# Mutating a nanobody against a Methylobacterium DUF6894 protein

The target is a DUF6894 domain-containing protein from Methylobacterium, and the sequence used may be one domain of it. The site spans several strands and their adjoining loops, mixing acidic and nonpolar side chains with two histidines and an arginine.

Target sequence: MPVERYRFHCTDGEHAVIDRTGRWVRNPELIWSHAERVAREVMDSCGSQLDWSEWIVDIHDSKGRRAGMLNFTDVRDERQAA

Starting nanobody (VHH): QVQLVESGGGLVQAGGSLRLSCAASGSTSSILGMGWYRQAPGKQRELVATIQNNGFTRYADSVKGRFTISRDNAKNTVYLQMNSLKPEDTAVYYCRHNQWTGSRYESYWGQGTQVTVSS

The two are predicted to dock like this:
């Protein structure tokens, strides 16, 4: 499979953090782990206690088509403390 | 380019109901969030309700419990069910879609539909 550049934009429909760099990904299933990392970075930078309920990672493929979406609320700290 | 067409407005007595619809046409593949805003004469435009692609909804406090937003993704259409209408709900209601343009997110707005609630 050829390597493809994905973009990981974050938005709540009013505000956005635009991914101007993108990330080259060989295995398309890795886009989800990258999206989780991006969401954590945004929340860590802006305040993890803020209301992130409307925020998503809007994942675009190299042609600008939506490849997936990840809810910020699904990225919460999922420690293996159990 | 996307075009938004609102429908369903009109004159209704207090306590009545209306259902607004907003259909998107044109290049709709990148639509993300949809919503309804309203503007009464001499007032600023205010949010009424929004719905995101992930299903999250938000309502203005003044309409909670009375208004319900929903969407039909297959038709790129957003609906606003307005129940228990009050004279203070009188306004022009505008549909908004948030859409990726290839470089940024932009809002697209309908022309508006008048809702008039008589006492």
């Amino acid at each position: 499979m050829p390597v493809e550049r994905y973009r990981f934009h974050c938005t709540d429909g009013e505000h956005a953090v635009i991914d101007r760099t993108g990330r080259w990904v060989r295995n398309p299933e890795l886009i989800w782990s990258h999206a989780e990392r991006v969401a954590r970075e945004v929340m860590d930078s802006c305040g993890s206690q803020l209301d992130w309920s409307e925020w998503i990672v809007d994942i675009h493929d190299s042609k600008g088509r939506r490849a997936g979406m990840l809810n910020f609320t699904d990225v919460r700290d999922e420690r293996q403390a159990a | 380019q996307v075009q938004l067409v609102e429908s369903g407005g009109g004159l209704v007595q207090a306590g009545g109901s209306l259902r607004l619809s907003c259909a998107a046409s044109g290049s709709t593949s990148s639509i993300l969030g949809m919503g309804w805003y309203r503007q009464a004469p001499g007032k600023q435009r205010e949010l009424v309700a929004t719905i995101q692609n992930n299903g999250f909804t938000r309502y203005a406090d003044s309409v909670k419990g009375r208004f319900t937003i929903s969407r039909d993704n297959a038709k790129n259409t957003v609906y606003l069910q307005m129940n228990s209408l009050k004279p203070e709900d009188t306004a022009v209601y505008y549909c908004r879609h948030n859409q990726w343009t290839g470089s940024r997110y932009e809002s697209y707005w309908g022309q508006g539909t008048q809702v008039t609630v008589s006492s």

All structures and outcomes here are computed, and none comes from a binding measurement. Each mutant is compared with the template, the best design up to that point. Mutations are always in the binder, and numbering is sequential along each chain rather than by an antibody scheme.

## 1. N53→D + Y105→F

N53→D + Y105→F ranks far lower than the starting template. In the template, CDR2 residue N53 rests on target M69, while CDR3 residue Y105 lies across target H9, T11, A16, I18 and D58 and hydrogen-bonds to D58. Phenylalanine lacks the hydroxyl for that bond, which may contribute. The mutant cannot be placed reliably on the target, however, and the two effects are not separated.

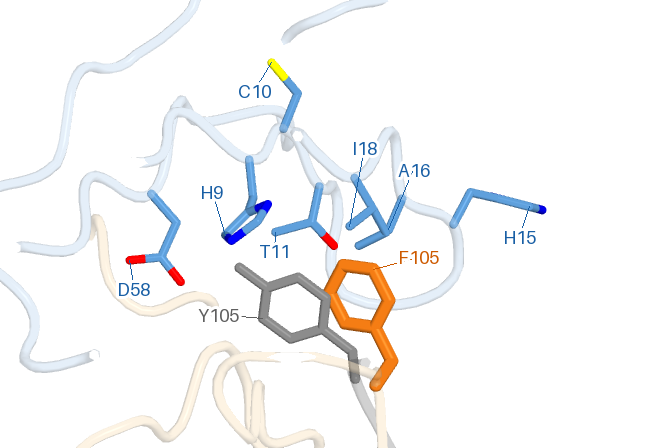
Y105→F overlaid on the template pose near target H9, T11 and D58, with the old side chain gray, the new one orange and target residues blue. The close-ups each come from a single predicted structure, whose polar contacts are dashed; the text follows the consensus of the predictions, so the two can differ.

## 2. I31→P + N53→S + Y105→W

With I31→P + N53→S + Y105→W, the design ranks lower. The backbone of binder I31, in CDR1, normally hydrogen-bonds to target R66, and proline could constrain that stretch. Serine has less reach toward target M69, and tryptophan puts a larger ring without a hydroxyl beside target D58. No dependable pose emerges to test these explanations.

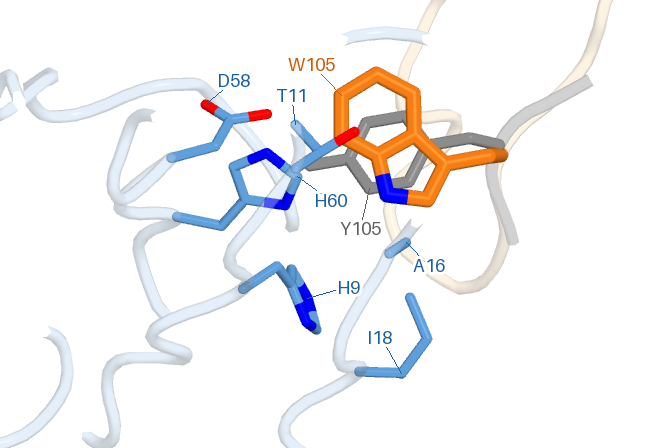
Y105→W overlaid on the template pose near target H9, I18, D58 and H60.

## 3. L32→S + Q52→S + N98→D

The mutant L32→S + Q52→S + N98→D ranks far lower. Before mutation, binder L32 packs against target I56, binder Q52 hydrogen-bonds to the backbone of target D12, and binder N98 touches target G13. The new geometry is uncertain. The serines may be too short to keep their contacts, and aspartate may be repelled by target D12 and E14.

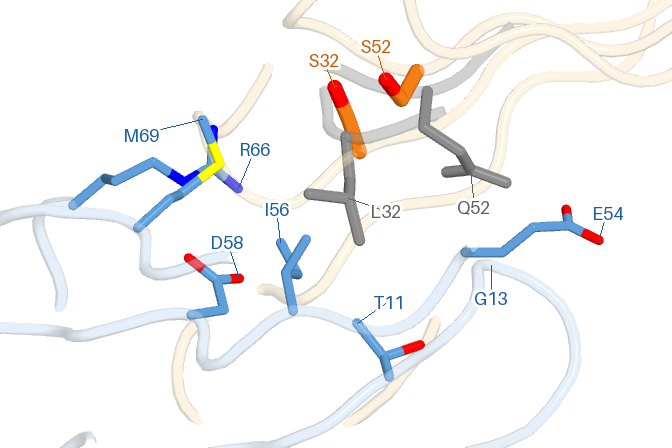
L32→S + Q52→S on the template pose, with target G13, E54, I56 and M69.

## 4. R96→P + W100→I

R96→P + W100→I also ranks far lower. In the template's CDR3, R96 forms a salt bridge with target E14 and a hydrogen bond to the target G13 backbone. Binder W100 covers target H9, I18 and H60, hydrogen-bonding to the last. Proline removes a complementary charge and may distort the loop, while isoleucine offers less surface. No reliable complex shows which matters more.

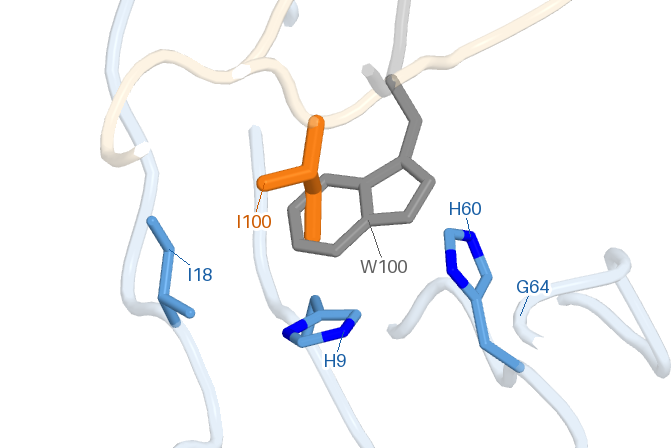
W100→I beside target H9, I18 and H60.

## 5. L32→I + N53→D + Y105→L

Combining L32→I + N53→D + Y105→L lowers the rank. Binder residue 32 moves from target I56 to T11, and residue 53 exchanges contact with target M69 for a salt bridge to target R66. Leucine at 105 keeps only target A16 among the tyrosine's partners.

Elsewhere, binder Q52, N54 and W100 gain contacts with target E54, M69 and T11, respectively, while binder I31 and R96 lose their hydrogen bonds to target R66 and G13. The losses plausibly outweigh the gains.

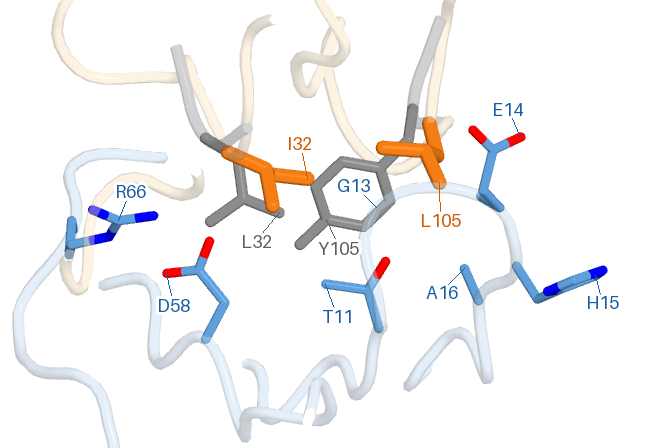
Y105→L + L32→I with target T11, A16, D58 and R66.

## 6. G33→M

G33→M ranks higher and becomes the template. Glycine at this CDR1 position makes no steady target contact, whereas methionine reaches target G13. Binder L32 and N54 also settle against target M69, although binder Q52 loses its bond to target D12 and binder F56 leaves target S53. The gain belongs to this one mutation, perhaps because a flexible nonpolar side chain fills space beside the target loop or steadies CDR1.

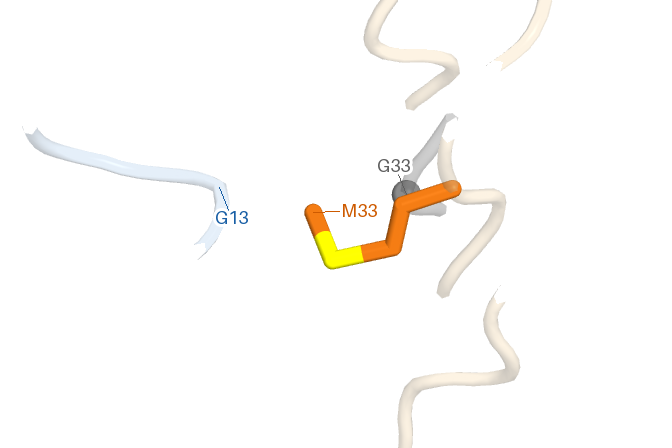
G33→M next to target G13.

## 7. R58→N + Y105→I

Against the new template, R58→N + Y105→I ranks far lower. CDR2 residue R58 lies against target E54 in the template, and asparagine removes the positive charge beside that acid. Isoleucine at 105 supplies neither a flat ring nor a hydrogen bond to target D58. Either loss could matter, and the mutant's placement is unresolved.

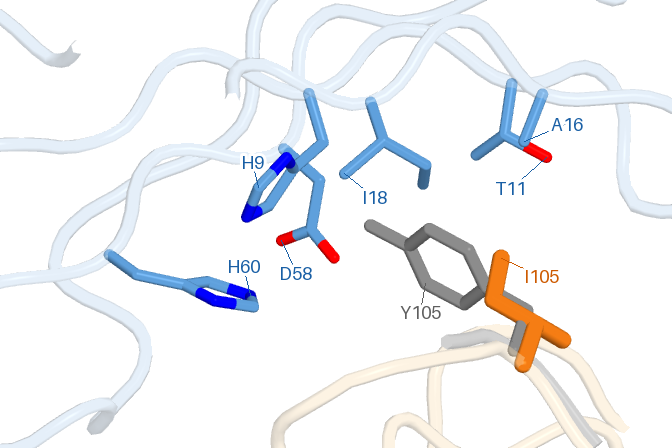
Y105→I superimposed on the template pose near target H9, T11, I18 and D58.

## 8. Y105→F

On its own, Y105→F ranks lower. The binder adopts a different pose, in which the ring touches target T11, I56, D58 and R66, leaves H9, A16 and I18, and makes no hydrogen bond to D58. Since only the hydroxyl is removed, that bond probably helps hold the ring, and with it the binder, in position.

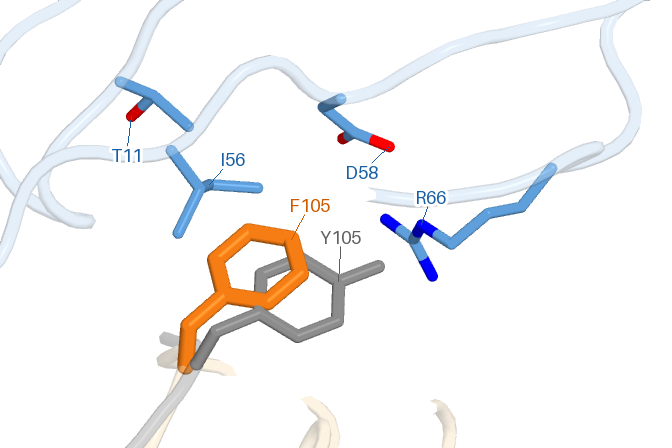
Y105→F with the old binder laid onto the new pose, near target T11, I56, D58 and R66.

## 9. N54→G

The single mutation N54→G gives a lower rank. In CDR2, the asparagine contacts target M69 and hydrogen-bonds to target N71, whereas glycine only grazes M69. A side chain that covers this strand appears useful, and glycine may also loosen the loop.

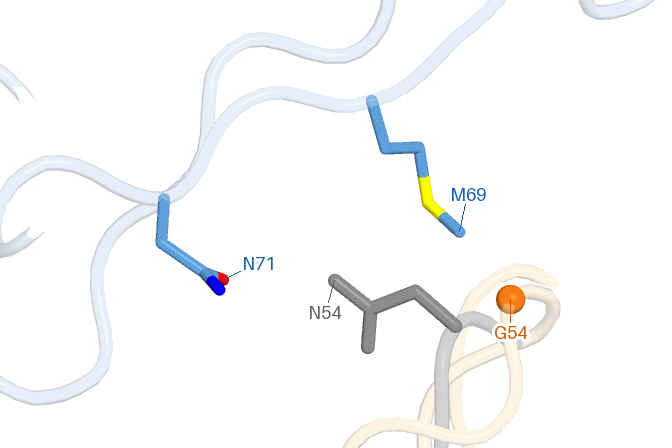
N54→G beside target M69 and N71.

## 10. N54→H + R58→Y + W100→N

N54→H + R58→Y + W100→N ranks far lower than the template. It alters three contact regions together: binder 54 at target M69 and N71, binder 58 at target E54, and binder 100 at target H9, I18 and H60. Losing both a positive charge and a broad ring may be costly, but without a trustworthy pose the cause stays open.

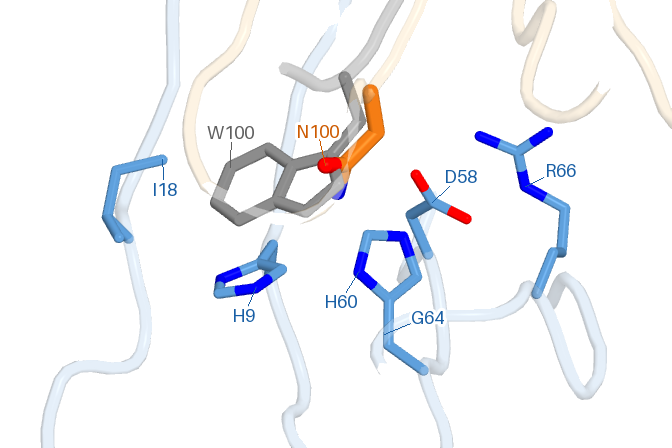
W100→N overlaid on the template pose near target H9, I18 and H60.

## 11. W100→R

W100→R ranks about level with the template and is not carried forward. The pose shifts, and in place of the tryptophan's contacts with target H9, I18 and H60, arginine sits near the like-charged target R66. Binder M33, N54 and R58 also lose their packing against target G13, M69 and E54, respectively. These contacts do not explain why the rank holds.

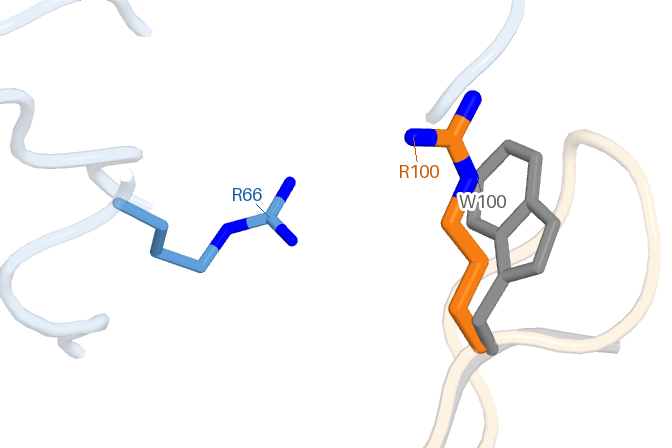
W100→R near target R66, with the old binder laid onto the new pose.

## 12. Y105→K

A far lower rank follows from Y105→K. Lysine could in principle pair with target D58, the tyrosine's hydrogen-bond partner, yet no well-defined complex is predicted. A flexible charged chain seems a poor substitute for a ring that also covers target H9, T11, A16 and I18.

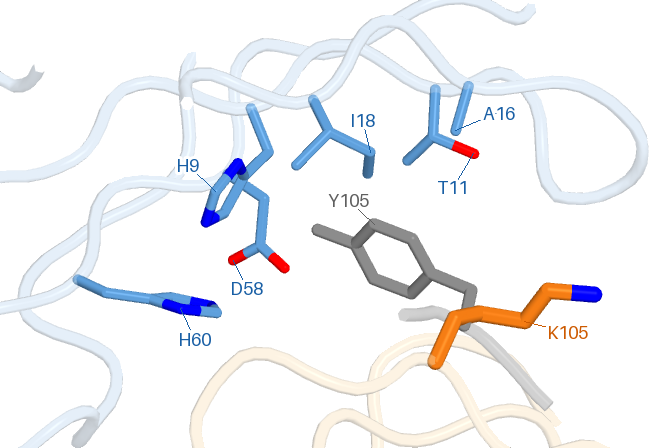
Y105→K on the template pose, with target H9, T11, A16, I18 and D58.

## 13. L32→I + R58→Y

The pair L32→I + R58→Y ranks far lower. Template L32 lies against target I56 and M69, and template R58 against target E54; the mutant's contacts are uncertain. Isoleucine branches closer to the backbone and may fit the nonpolar patch less well, while tyrosine gives up the charge. Each mutation has appeared in a lower-ranking mutant before, but neither alone.

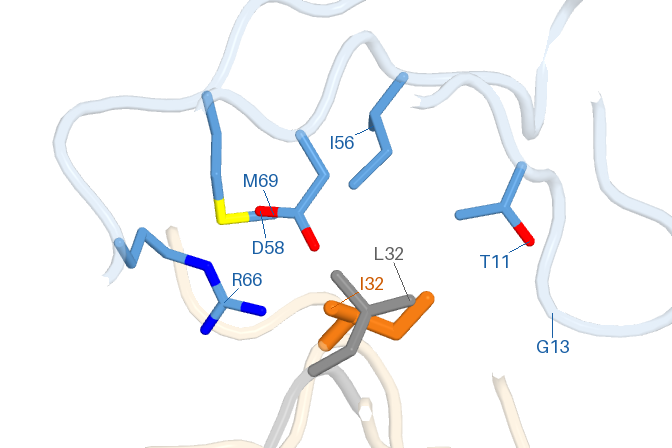
L32→I among target T11, I56, D58 and M69.

## 14. S30→G + R58→K + Y105→E

With S30→G + R58→K + Y105→E, the rank is far lower. Binder S30 only brushes target R66 in the template, and lysine at 58 preserves the positive charge. Glutamate at 105 is the likeliest cause, since it removes the ring and would bring an acid beside target D58, but there is no reliable pose to confirm this.

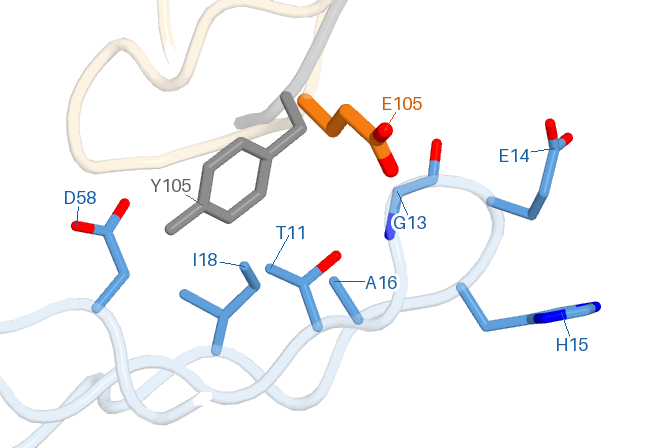
Y105→E superimposed on the template pose near target T11, A16, I18 and D58.

## 15. N53→D + E106→Q

N53→D + E106→Q ranks higher, and both mutations join M33 in the template. Binder residue 53 leaves target M69 to lie against target R66 and form a salt bridge with it. Binder L32 and M33 lose their contacts with target M69 and G13, respectively.

CDR3 residue 106 has no steady target contact before or after, though removing its charge may suit an acidic site. The salt bridge is an attractive explanation, but N53→D also occurs in the lower-ranking mutants 1 and 5, where Y105 is replaced, so the credit stays with the pair.

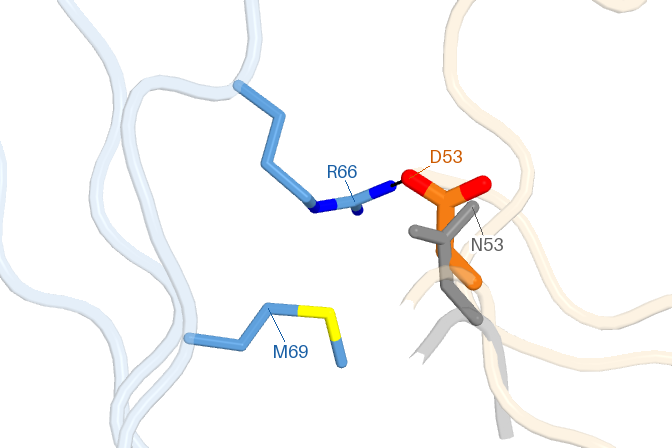
N53→D beside target R66 and M69.

## 16. T28→V + N54→L + N98→S

The rank is higher again with T28→V + N54→L + N98→S, and all three are carried forward. Where binder N54 touches only target M69, leucine spreads over R66, G68 and M69. Binder S98 keeps the asparagine's hydrogen bond to the target G13 backbone and also packs there. CDR1 residue 28 still has no steady target contact.

Binder L32 gains target T11 and M69, and framework residue Y37 gains a hydrogen bond to target E54. Binder R58 leaves target E54, and binder R96 loses its bonds to target G13 and E14. Broader nonpolar coverage may drive the gain, although no mutation is isolated.

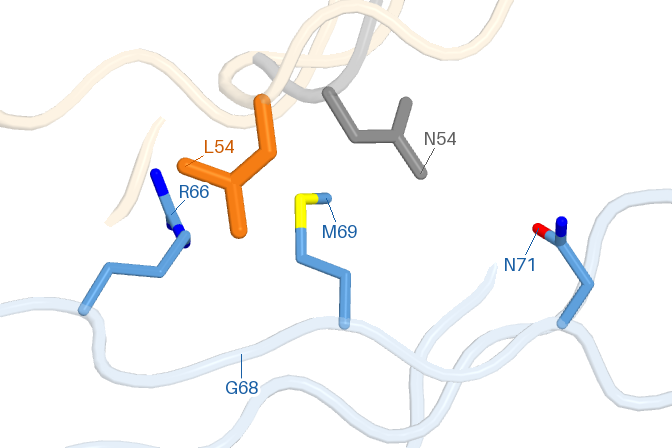
N54→L with target R66, G68, M69 and N71.

## 17. S30→F + I31→Y + S107→F

S30→F + I31→Y + S107→F ranks far lower than this template. Before mutation, binder S30 skims target R66, binder I31 bonds to it through the backbone, and CDR3 residue S107 rests on target E14. Three added aromatic rings may crowd the interface or reshape the loops, though the mutant's position is too uncertain to tell.

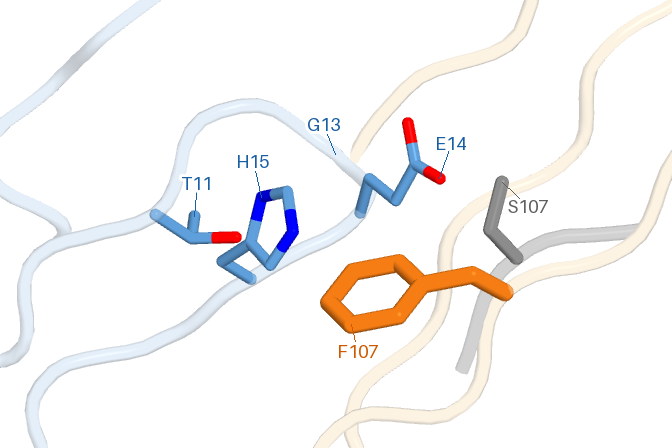
S107→F near target G13, E14 and H15.

## 18. L32→P + D53→S + S103→Y

The combination L32→P + D53→S + S103→Y ranks far lower. Binder L32 sits against target T11, I56, D58 and M69, whereas proline makes only glancing contact with I56, R66 and M69. Serine at 53 loses the salt bridge to target R66, and CDR3 residue 103 hardly reaches target I18 in either form. Binder I31 also loses its bond to target R66, and framework residue L47 leaves target E54. The changes at 32 and 53 are the more plausible causes.

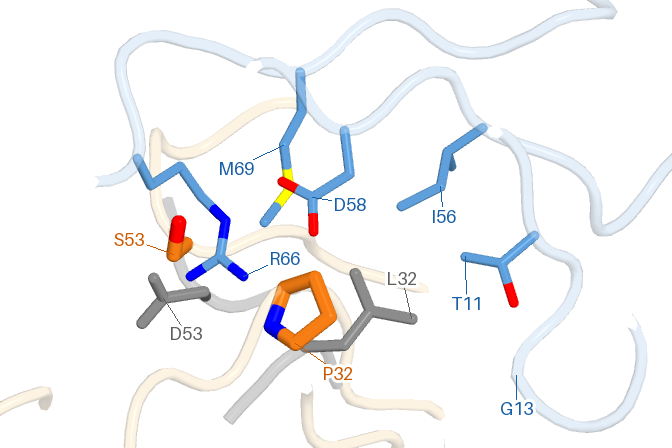
L32→P + D53→S among target T11, I56, R66 and M69.

## 19. W100→I + Q106→H

W100→I + Q106→H gives a far lower rank. Isoleucine still contacts target H9, I18 and H60, while histidine loses the glutamine's faint contact with target G13. The pose shifts: binder L32 comes away from target I56 and M69, binder Y37 switches its hydrogen bond from target E54 to E14, and binder S30 and M33 pick up target R66 and G13, respectively. The smaller side chain may keep its partners at the expense of packing elsewhere, but the histidine could also contribute.

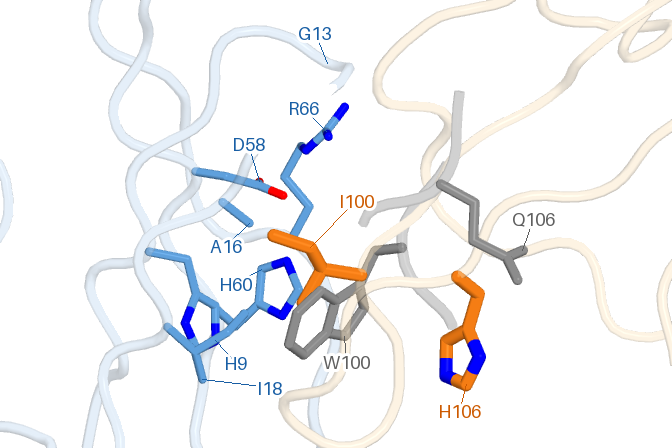
W100→I + Q106→H with target H9, G13, I18 and H60.

## The final design and what the target favors

The best design is mutant 16, which carries T28→V + G33→M + N53→D + N54→L + N98→S + E106→Q. It ranks far higher than the starting nanobody, and its interface is predicted with confidence.

Final sequence: QVQLVESGGGLVQAGGSLRLSCAASGSVSSILMMGWYRQAPGKQRELVATIQDLGFTRYADSVKGRFTISRDNAKNTVYLQMNSLKPEDTAVYYCRHSQWTGSRYQSYWGQGTQVTVSS

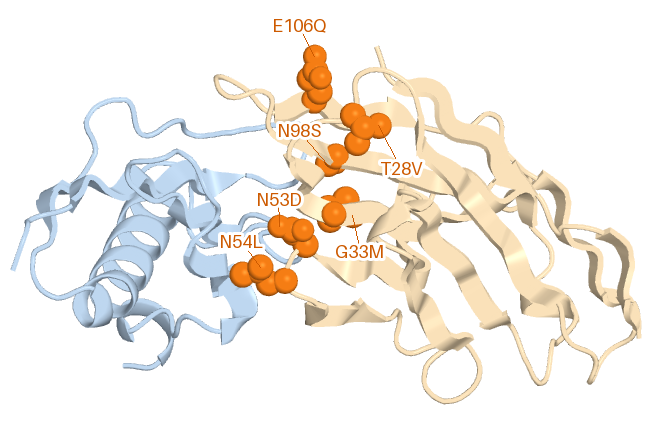
The final complex, with the target pale blue, the binder pale orange and side chains that differ from the start as orange spheres.

The predictions most clearly favor tyrosine at binder 105, with its ring across target H9, T11, A16 and I18 and a hydrogen bond to target D58. Every mutant replacing it ranks lower. Binder W100 covers target H9, I18 and H60, but the case for tryptophan is weaker because arginine ranks about level in an earlier template.

Along the target strands, the favored arrangement has binder leucines at 32, against target I56 and M69, and at 54, against target R66, G68 and M69. Target R66 is held by binder D53 and the backbone of binder I31. Methionine is favored over glycine at binder 33, even though its contact with target G13 does not persist.

The target's acidic loops are met mainly by polar or positive side chains. Binder R96 forms a salt bridge with target E54 and bonds to the target D12 backbone, and binder Y37 also bonds to E54. Small serines at binder 98 and 107 fit against target G13 and E14.

The predictions disfavor losing the ring or hydroxyl at binder 105 and placing glycine at 54. With less certainty, because the evidence comes from combined mutations, they also disfavor proline at 31, 32 or 96 and bulky aromatics introduced together at 30, 31 and 107.